Side-chain changes in a minibinder against a bacterial DNA alkylation repair enzyme

The target is a bacterial DNA alkylation repair enzyme, or possibly one domain of it. Its largely helical site includes a nonpolar surface formed by Phe5, Leu9, Leu12, Tyr19, Val20, Val24, Ala27, Ile31, Phe35 and Phe38, together with polar residues such as Glu4, Arg8, Asp15, Ser23, Asp30 and Lys34.

Target sequence: MTEEFIQRLDALKADPSEYVRKSVGNALRDISKKFPDFIRKEVETWSLDSKEIKQVYHLASKLIKD

Starting binder, 93 residues: QVTVDDFLNELKSKPRLGKLFEEFPDRIIYPFILIAIRSGDKFKDDFEEFEGLESFKDFKEFLKDLAENNKEELIEFLSEFLEEILDELEESN

Computed backbone of the complex, before any changes:
Amino acid sequence: MTEEFIQRLDALKADPSEYVRKSVGNALRDISKKFPDFIRKEVETWSLDSKEIKQVYHLASKLIKD
Amino acid sequence: QVTVDDFLNELKSKPRLGKLFEEFPDRIIYPFILIAIRSGDKFKDDFEEFEGLESFKDFKEFLKDLAENNKEELIEFLSEFLEEILDELEESN
């Protein structure tokens, strides 16, 4: 069992390119439509230390219900 | 000569990847492809030559050029990555 996809997304959430970061956030958001707990579990591990990561977090969690 | 649409249709024709494309809109597949290329080593130099990829239009041009020169290799690379997405999502349930 591998978590390589999630590890790649995790590595790219702080990418210097806004286009890359938005692509990551949009991918996570759309995955969350079918797999909300999977995405919630991942993004809750993030440290929201920068505006760049906060942007991705906002996109990724946009559709997740509490 | 390869169009981006022809390339994507070939990806969609792979037995297991059809499921991924049924679950996600075509627009989201482009982010998956971008992530695979950006995070991998295989096409790293090609990606760096397109430094300044700031839009979907730029990314589509990049992808067209890459597919024209590396079609079979790119299909194999992306197929492996996209199947890993399916594996990880299926294991999360």

All structures and binding outcomes here are computed rather than measured. Each design is made from, and compared with, the best so far, called the working design. Residues belong to the binder unless identified as the target's.

The first design combines A36L and F59V. Ala36, in helix 3, grazes target Arg8, and Phe59, in helix 5, rests against target Tyr19. Should the pair be adopted, the target is predicted to be held far more weakly. No reliable bound arrangement emerges, so crowding at position 36 and lost aromatic packing at 59 are only possibilities.

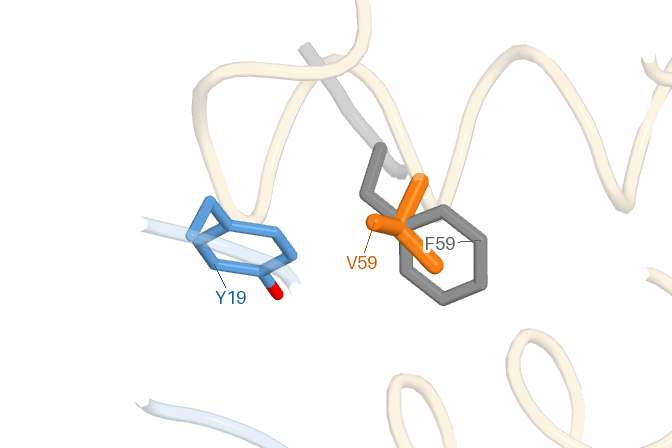
F59V beside target Tyr19, with the old side chain gray, the new one orange and target residues blue. Only one of the repeated predictions is pictured each time, with dashes for its possible hydrogen bonds; the text counts only contacts that most of the models share.

F24I and R38Y alter a loop residue lying against target Ile31 and a helix 3 arginine that contacts target Leu12 and forms a salt bridge with target Asp15. The predicted binding outcome, relative to the working design, is a large loss. The binder cannot be placed with confidence. Tyrosine cannot keep the salt bridge, but either change could be responsible.

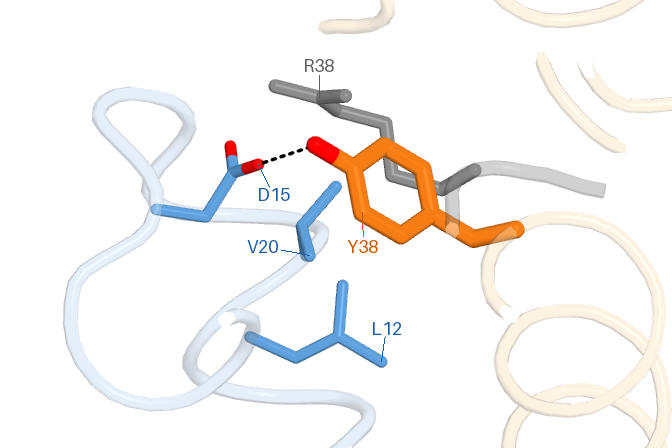
R38Y with target Leu12, Asp15 and Val20.

S39Q and E88H replace two hydrogen-bonding residues. Ser39, in helix 3, bonds to target Arg8, and Glu88, in helix 6, to the backbone of target Phe5 and Ile6. This variant is modelled as a far weaker binder. Its placement is uncertain, perhaps because one or both polar attachments are disrupted.

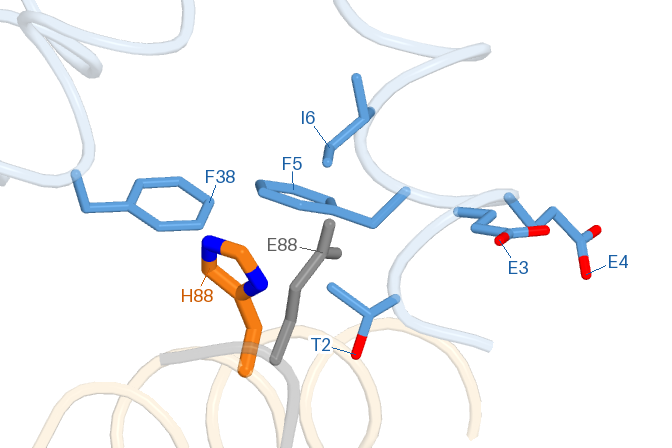
E88H with target Thr2 through Ile6 and Phe38.

I28V shortens a helix 3 residue touching target Ala27 and Asp30, while D87E lengthens a helix 6 residue with no stable target contact. As a result, predicted affinity is gained, and both changes enter the working design. Val28 retains only target Asp30. Phe24 now reaches target Phe35 and Ser39 target Leu12, while Phe32 loses target Ala27 and Ile35 target Leu9. The smaller valine may let helix 3 settle differently, although neither change is isolated.

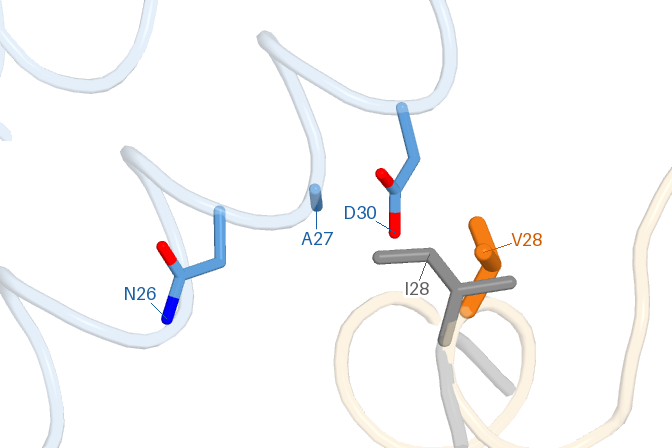
I28V with target Asn26, Ala27 and Asp30.

F24L and I85L put leucines where Phe24 meets target Ile31 and Phe35 and where Ile85, in helix 6, meets target Phe5. Modelling suggests poorer binding. Leu85 keeps its partner, but Leu24 has no lasting contact, and the salt bridges from Glu23 to target Lys34 and from Arg27 to target Asp30 disappear. The aromatic ring may help hold this edge of the interface in place.

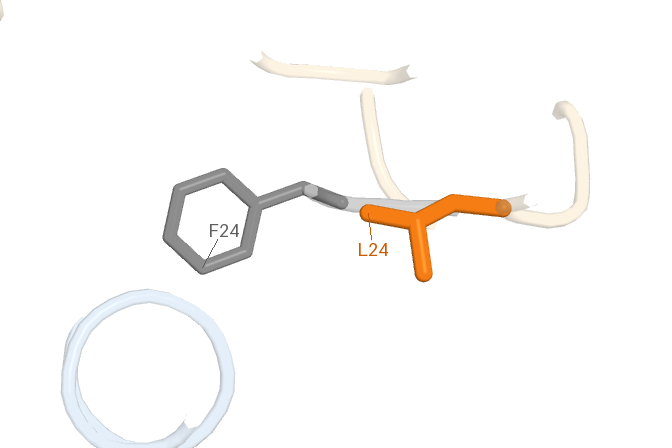
F24L, with the old binder laid onto the new pose and no target residue near enough to draw.

R38Q alone neutralizes the side chain that lies along target Leu12 and pairs with target Asp15. The sequence containing it is predicted to bind far more loosely. No dependable complex is obtained. Since glutamine is still polar and fairly long, the charge and reach of arginine probably matter.

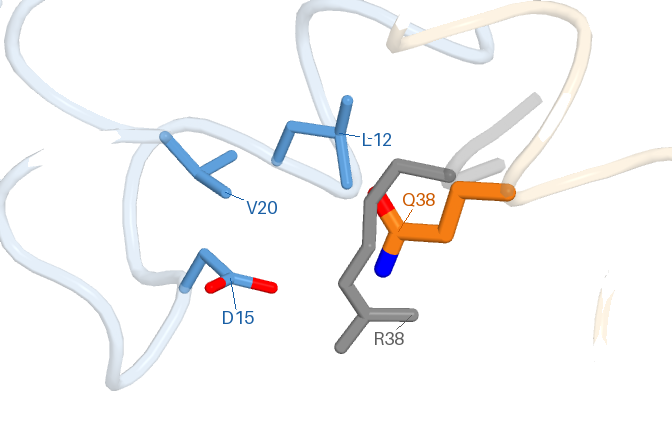
R38Q laid onto the earlier design's pose, with target Leu12, Asp15 and Val20.

P31D and E84M replace a helix 3 proline touching target Ser23 and Ala27 and a helix 6 glutamate against target Glu4. With these adopted, the target is expected to be held more tightly, and both are carried forward. Asp31 hydrogen-bonds to target Ser23, and Met84 lies against target Glu4 and Phe5. Phe32 and Ile35 regain target Ala27 and Leu9, though Arg27 loses its salt bridge. The new bond, added packing and relief of repulsion between glutamates could each contribute.

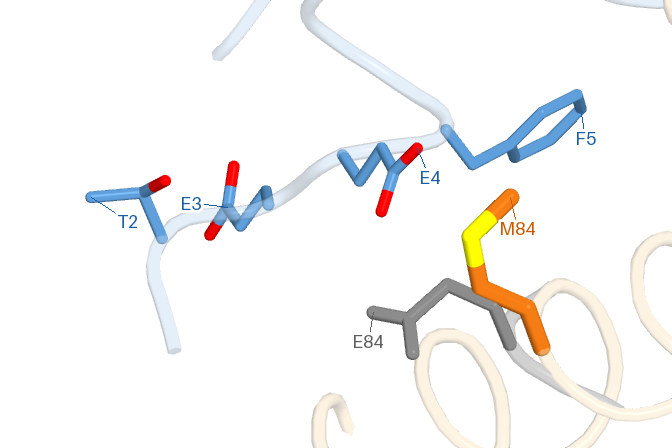
E84M with target Thr2, Glu3, Glu4 and Phe5.

S39V removes the hydroxyl of a serine that bonds to target Arg8 and touches target Leu12, while G40W enlarges a loop residue that skims the same arginine. The computed binding outcome is a large loss. With no trustworthy pose, a missing hydrogen bond cannot be distinguished from crowding or loop strain.

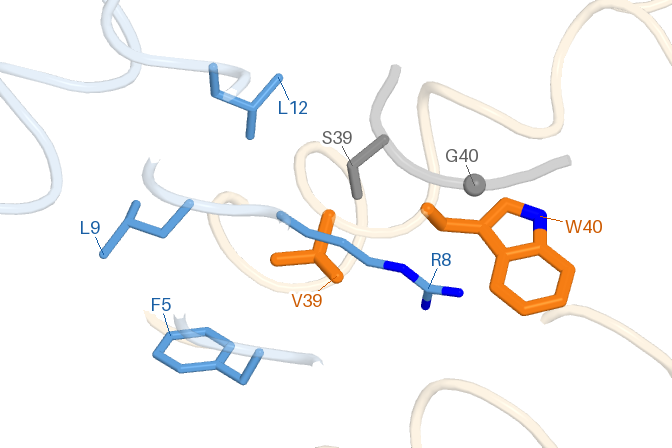
S39V and G40W with target Phe5, Arg8, Leu9 and Leu12.

Y30F removes a hydroxyl from a helix 3 residue that makes no persistent target contact. Set against the working design, the variant is predicted to be a roughly equivalent binder, and it is not kept. Phe30 likewise has no regular partner, suggesting that the hydroxyl matters little.

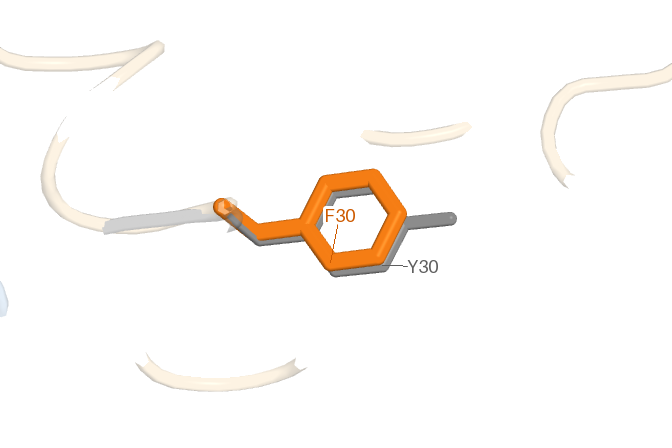
Y30F, with no target residue near enough to draw.

L34F and L89F enlarge two leucines, one in helix 3 against target Tyr19 and Val20, the other in helix 6 against target Phe35 and Phe38. As a result, much predicted affinity is lost. Phe34 adds target Ser23, and Phe89 adds target Phe5 and Ile31, but Asp31, Phe32 and Ile35 lose packing against target Ser23, Ala27 and Leu12, respectively. One or both rings may prop helix 3 away from the surface.

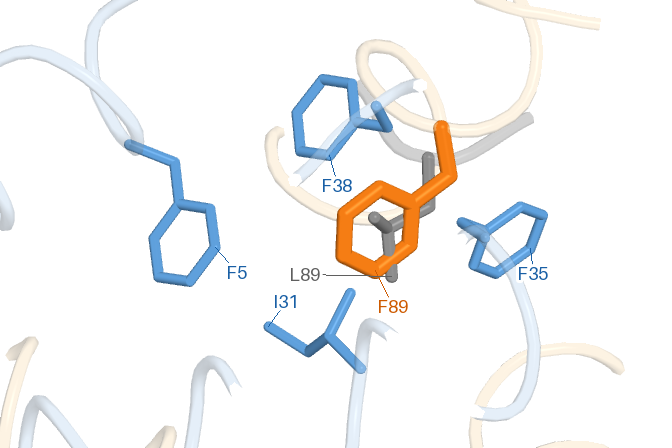
L89F with target Phe5, Ile31, Phe35 and Phe38.

A36G removes a methyl group from helix 3, where alanine only brushes target Arg8. Modelling suggests better binding, and the change joins the working design. Gly36 remains marginal to the interface, but Phe47 now meets target Val20 and Glu88 meets target Phe38. Local contacts do not explain the gain, which may reflect a small adjustment of the helices.

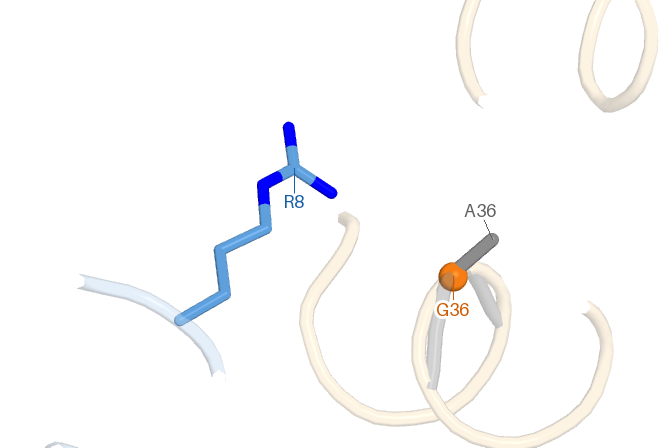
A36G with target Arg8.

S39W puts a large ring in place of the serine hydrogen-bonded to target Arg8. This sequence is predicted to bind more loosely. Trp39 lies against target Arg8 and Ala11 without that bond, and Ile35 loses target Leu9. Extra surface apparently does not make up for a small, well-placed hydroxyl.

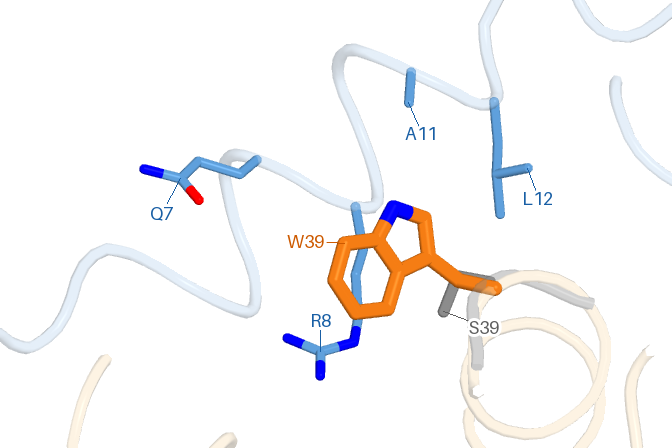
S39W with target Gln7, Arg8, Ala11 and Leu12.

F47V and E54D shorten a helix 4 residue resting on target Val20 and a loop residue just grazing target Tyr19. Should they be adopted, the target is expected to be held more weakly. Val47 has no stable contact, while Asp54 stays peripheral, making lost reach at position 47 the likelier cause.

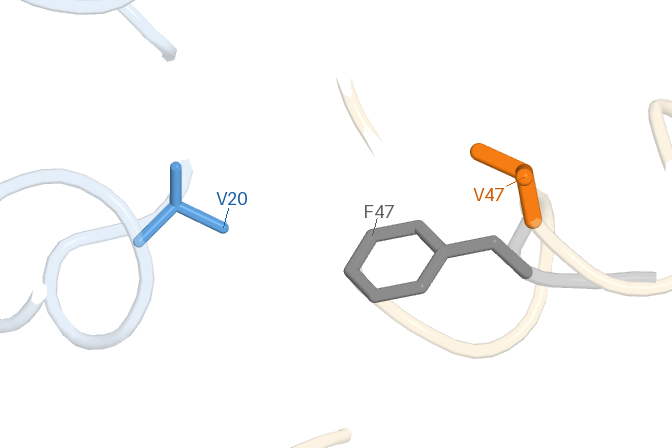
F47V with target Val20.

E88H now appears alone. Glu88 touches target Thr2, Glu3, Phe5 and Phe38 and hydrogen-bonds to the backbone of target Glu4, Phe5 and Ile6. The predicted binding outcome is a loss. His88 still fits against this region but bonds instead to the backbone of target Thr2, and Phe32 loses target Phe5. A carboxylate probably caps the exposed amides at the start of the target helix better than histidine can.

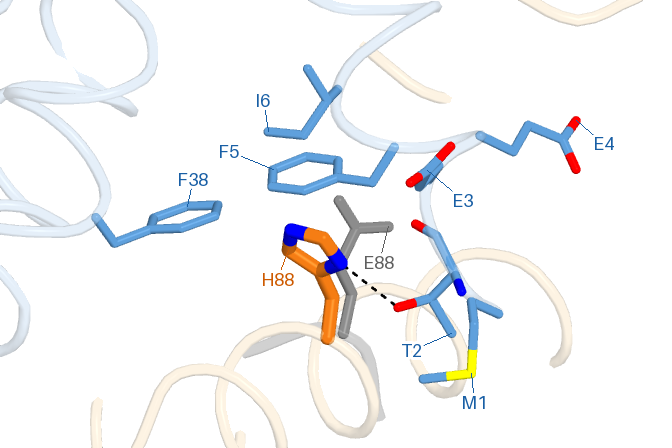
E88H with target Met1 through Ile6 and Phe38.

S39D and S55M change the serine bonded to target Arg8 and a loop serine at the fringe of target Tyr19. The variant is modelled as a far weaker binder than the working design. Met55 stays marginal. Asp39 touches target Arg8 but forms neither a hydrogen bond nor a salt bridge, and Glu88 loses its bond to target Ile6. Geometry may matter more than opposite charge at position 39, though S55M could share responsibility.

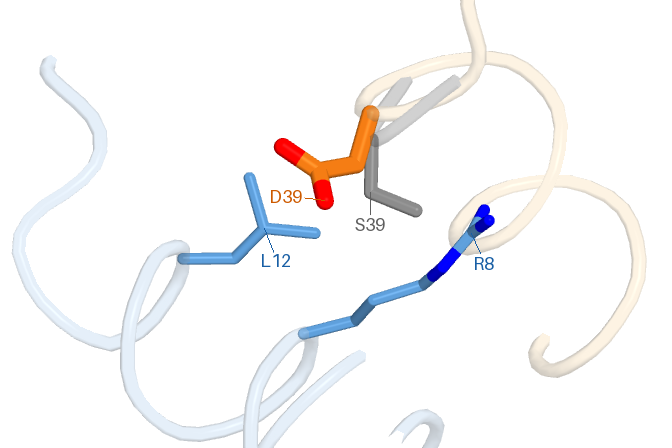
S39D with target Arg8 and Leu12.

E54W and F56L alter a loop residue and a helix 5 residue, both scarcely in contact with target Tyr19. As a result, computed affinity is lost. Neither replacement engages that tyrosine further. Gly36 gains a backbone hydrogen bond to target Arg8, while Glu88 loses its bond to target Ile6 and its contact with target Phe38. These distant shifts leave the cause unclear.

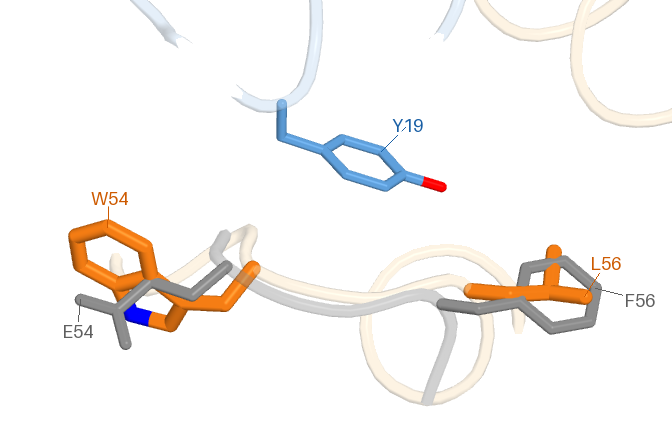
E54W and F56L with target Tyr19.

R38G removes the side chain engaging target Leu12 and Asp15, and L53F enlarges a loop residue against target Tyr19. Modelling suggests much poorer binding. Phe53 keeps its partner, whereas Gly38 hardly reaches target Leu12 and has no salt bridge. Loss of the arginine is the likely cause, in keeping with R38Q.

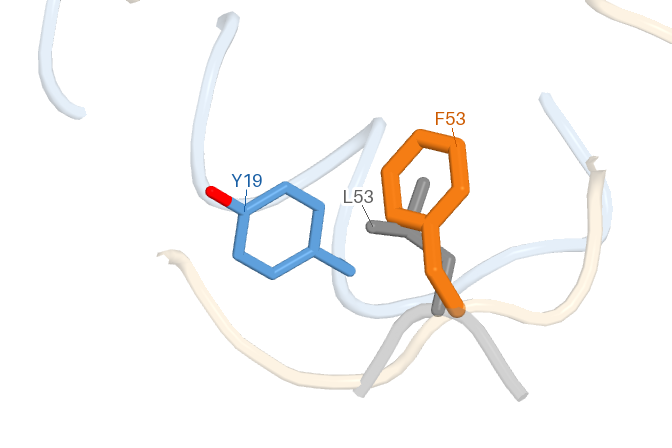
L53F with target Tyr19.

The best design overall carries I28V, P31D, A36G, E84M and D87E. It is predicted to bind far better than the starting binder, with a confidently modelled interface.

Final sequence: QVTVDDFLNELKSKPRLGKLFEEFPDRVIYDFILIGIRSGDKFKDDFEEFEGLESFKDFKEFLKDLAENNKEELIEFLSEFLEMILEELEESN

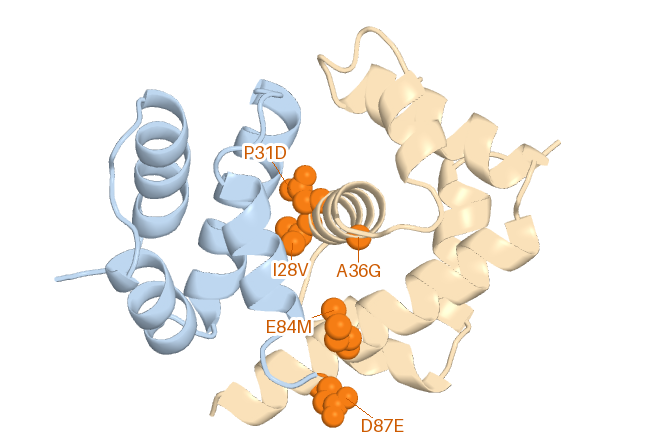
The whole final complex, with the target pale blue, the binder pale orange and side chains that differ from the start as orange spheres.

The predictions favor an interface carried by binder helices 3 and 6, with nonpolar Phe32, Ile35, Phe81 and Ile85 covering the surface around target Phe5, Leu9, Leu12 and Ile31. They favor three specific polar partners: arginine at 38 for target Asp15, a small serine at 39 for target Arg8, and glutamate at 88 for the backbone at the start of the target's first helix. Glycine is preferred to alanine at 36.

Less certainly, since the changes come in pairs, they favor valine at 28, a hydrogen-bond acceptor at 31 for target Ser23, and uncharged methionine at 84 beside target Glu4. With the same caution, they favor keeping aromatic rings at 24, 47 and 59 for target Ile31, Val20 and Tyr19, respectively, and leucines at 34 and 89. They argue against replacing the three polar partners, trimming those rings or enlarging both leucines, because a bulkier side chain can touch more of the target while its neighbors lose their contacts.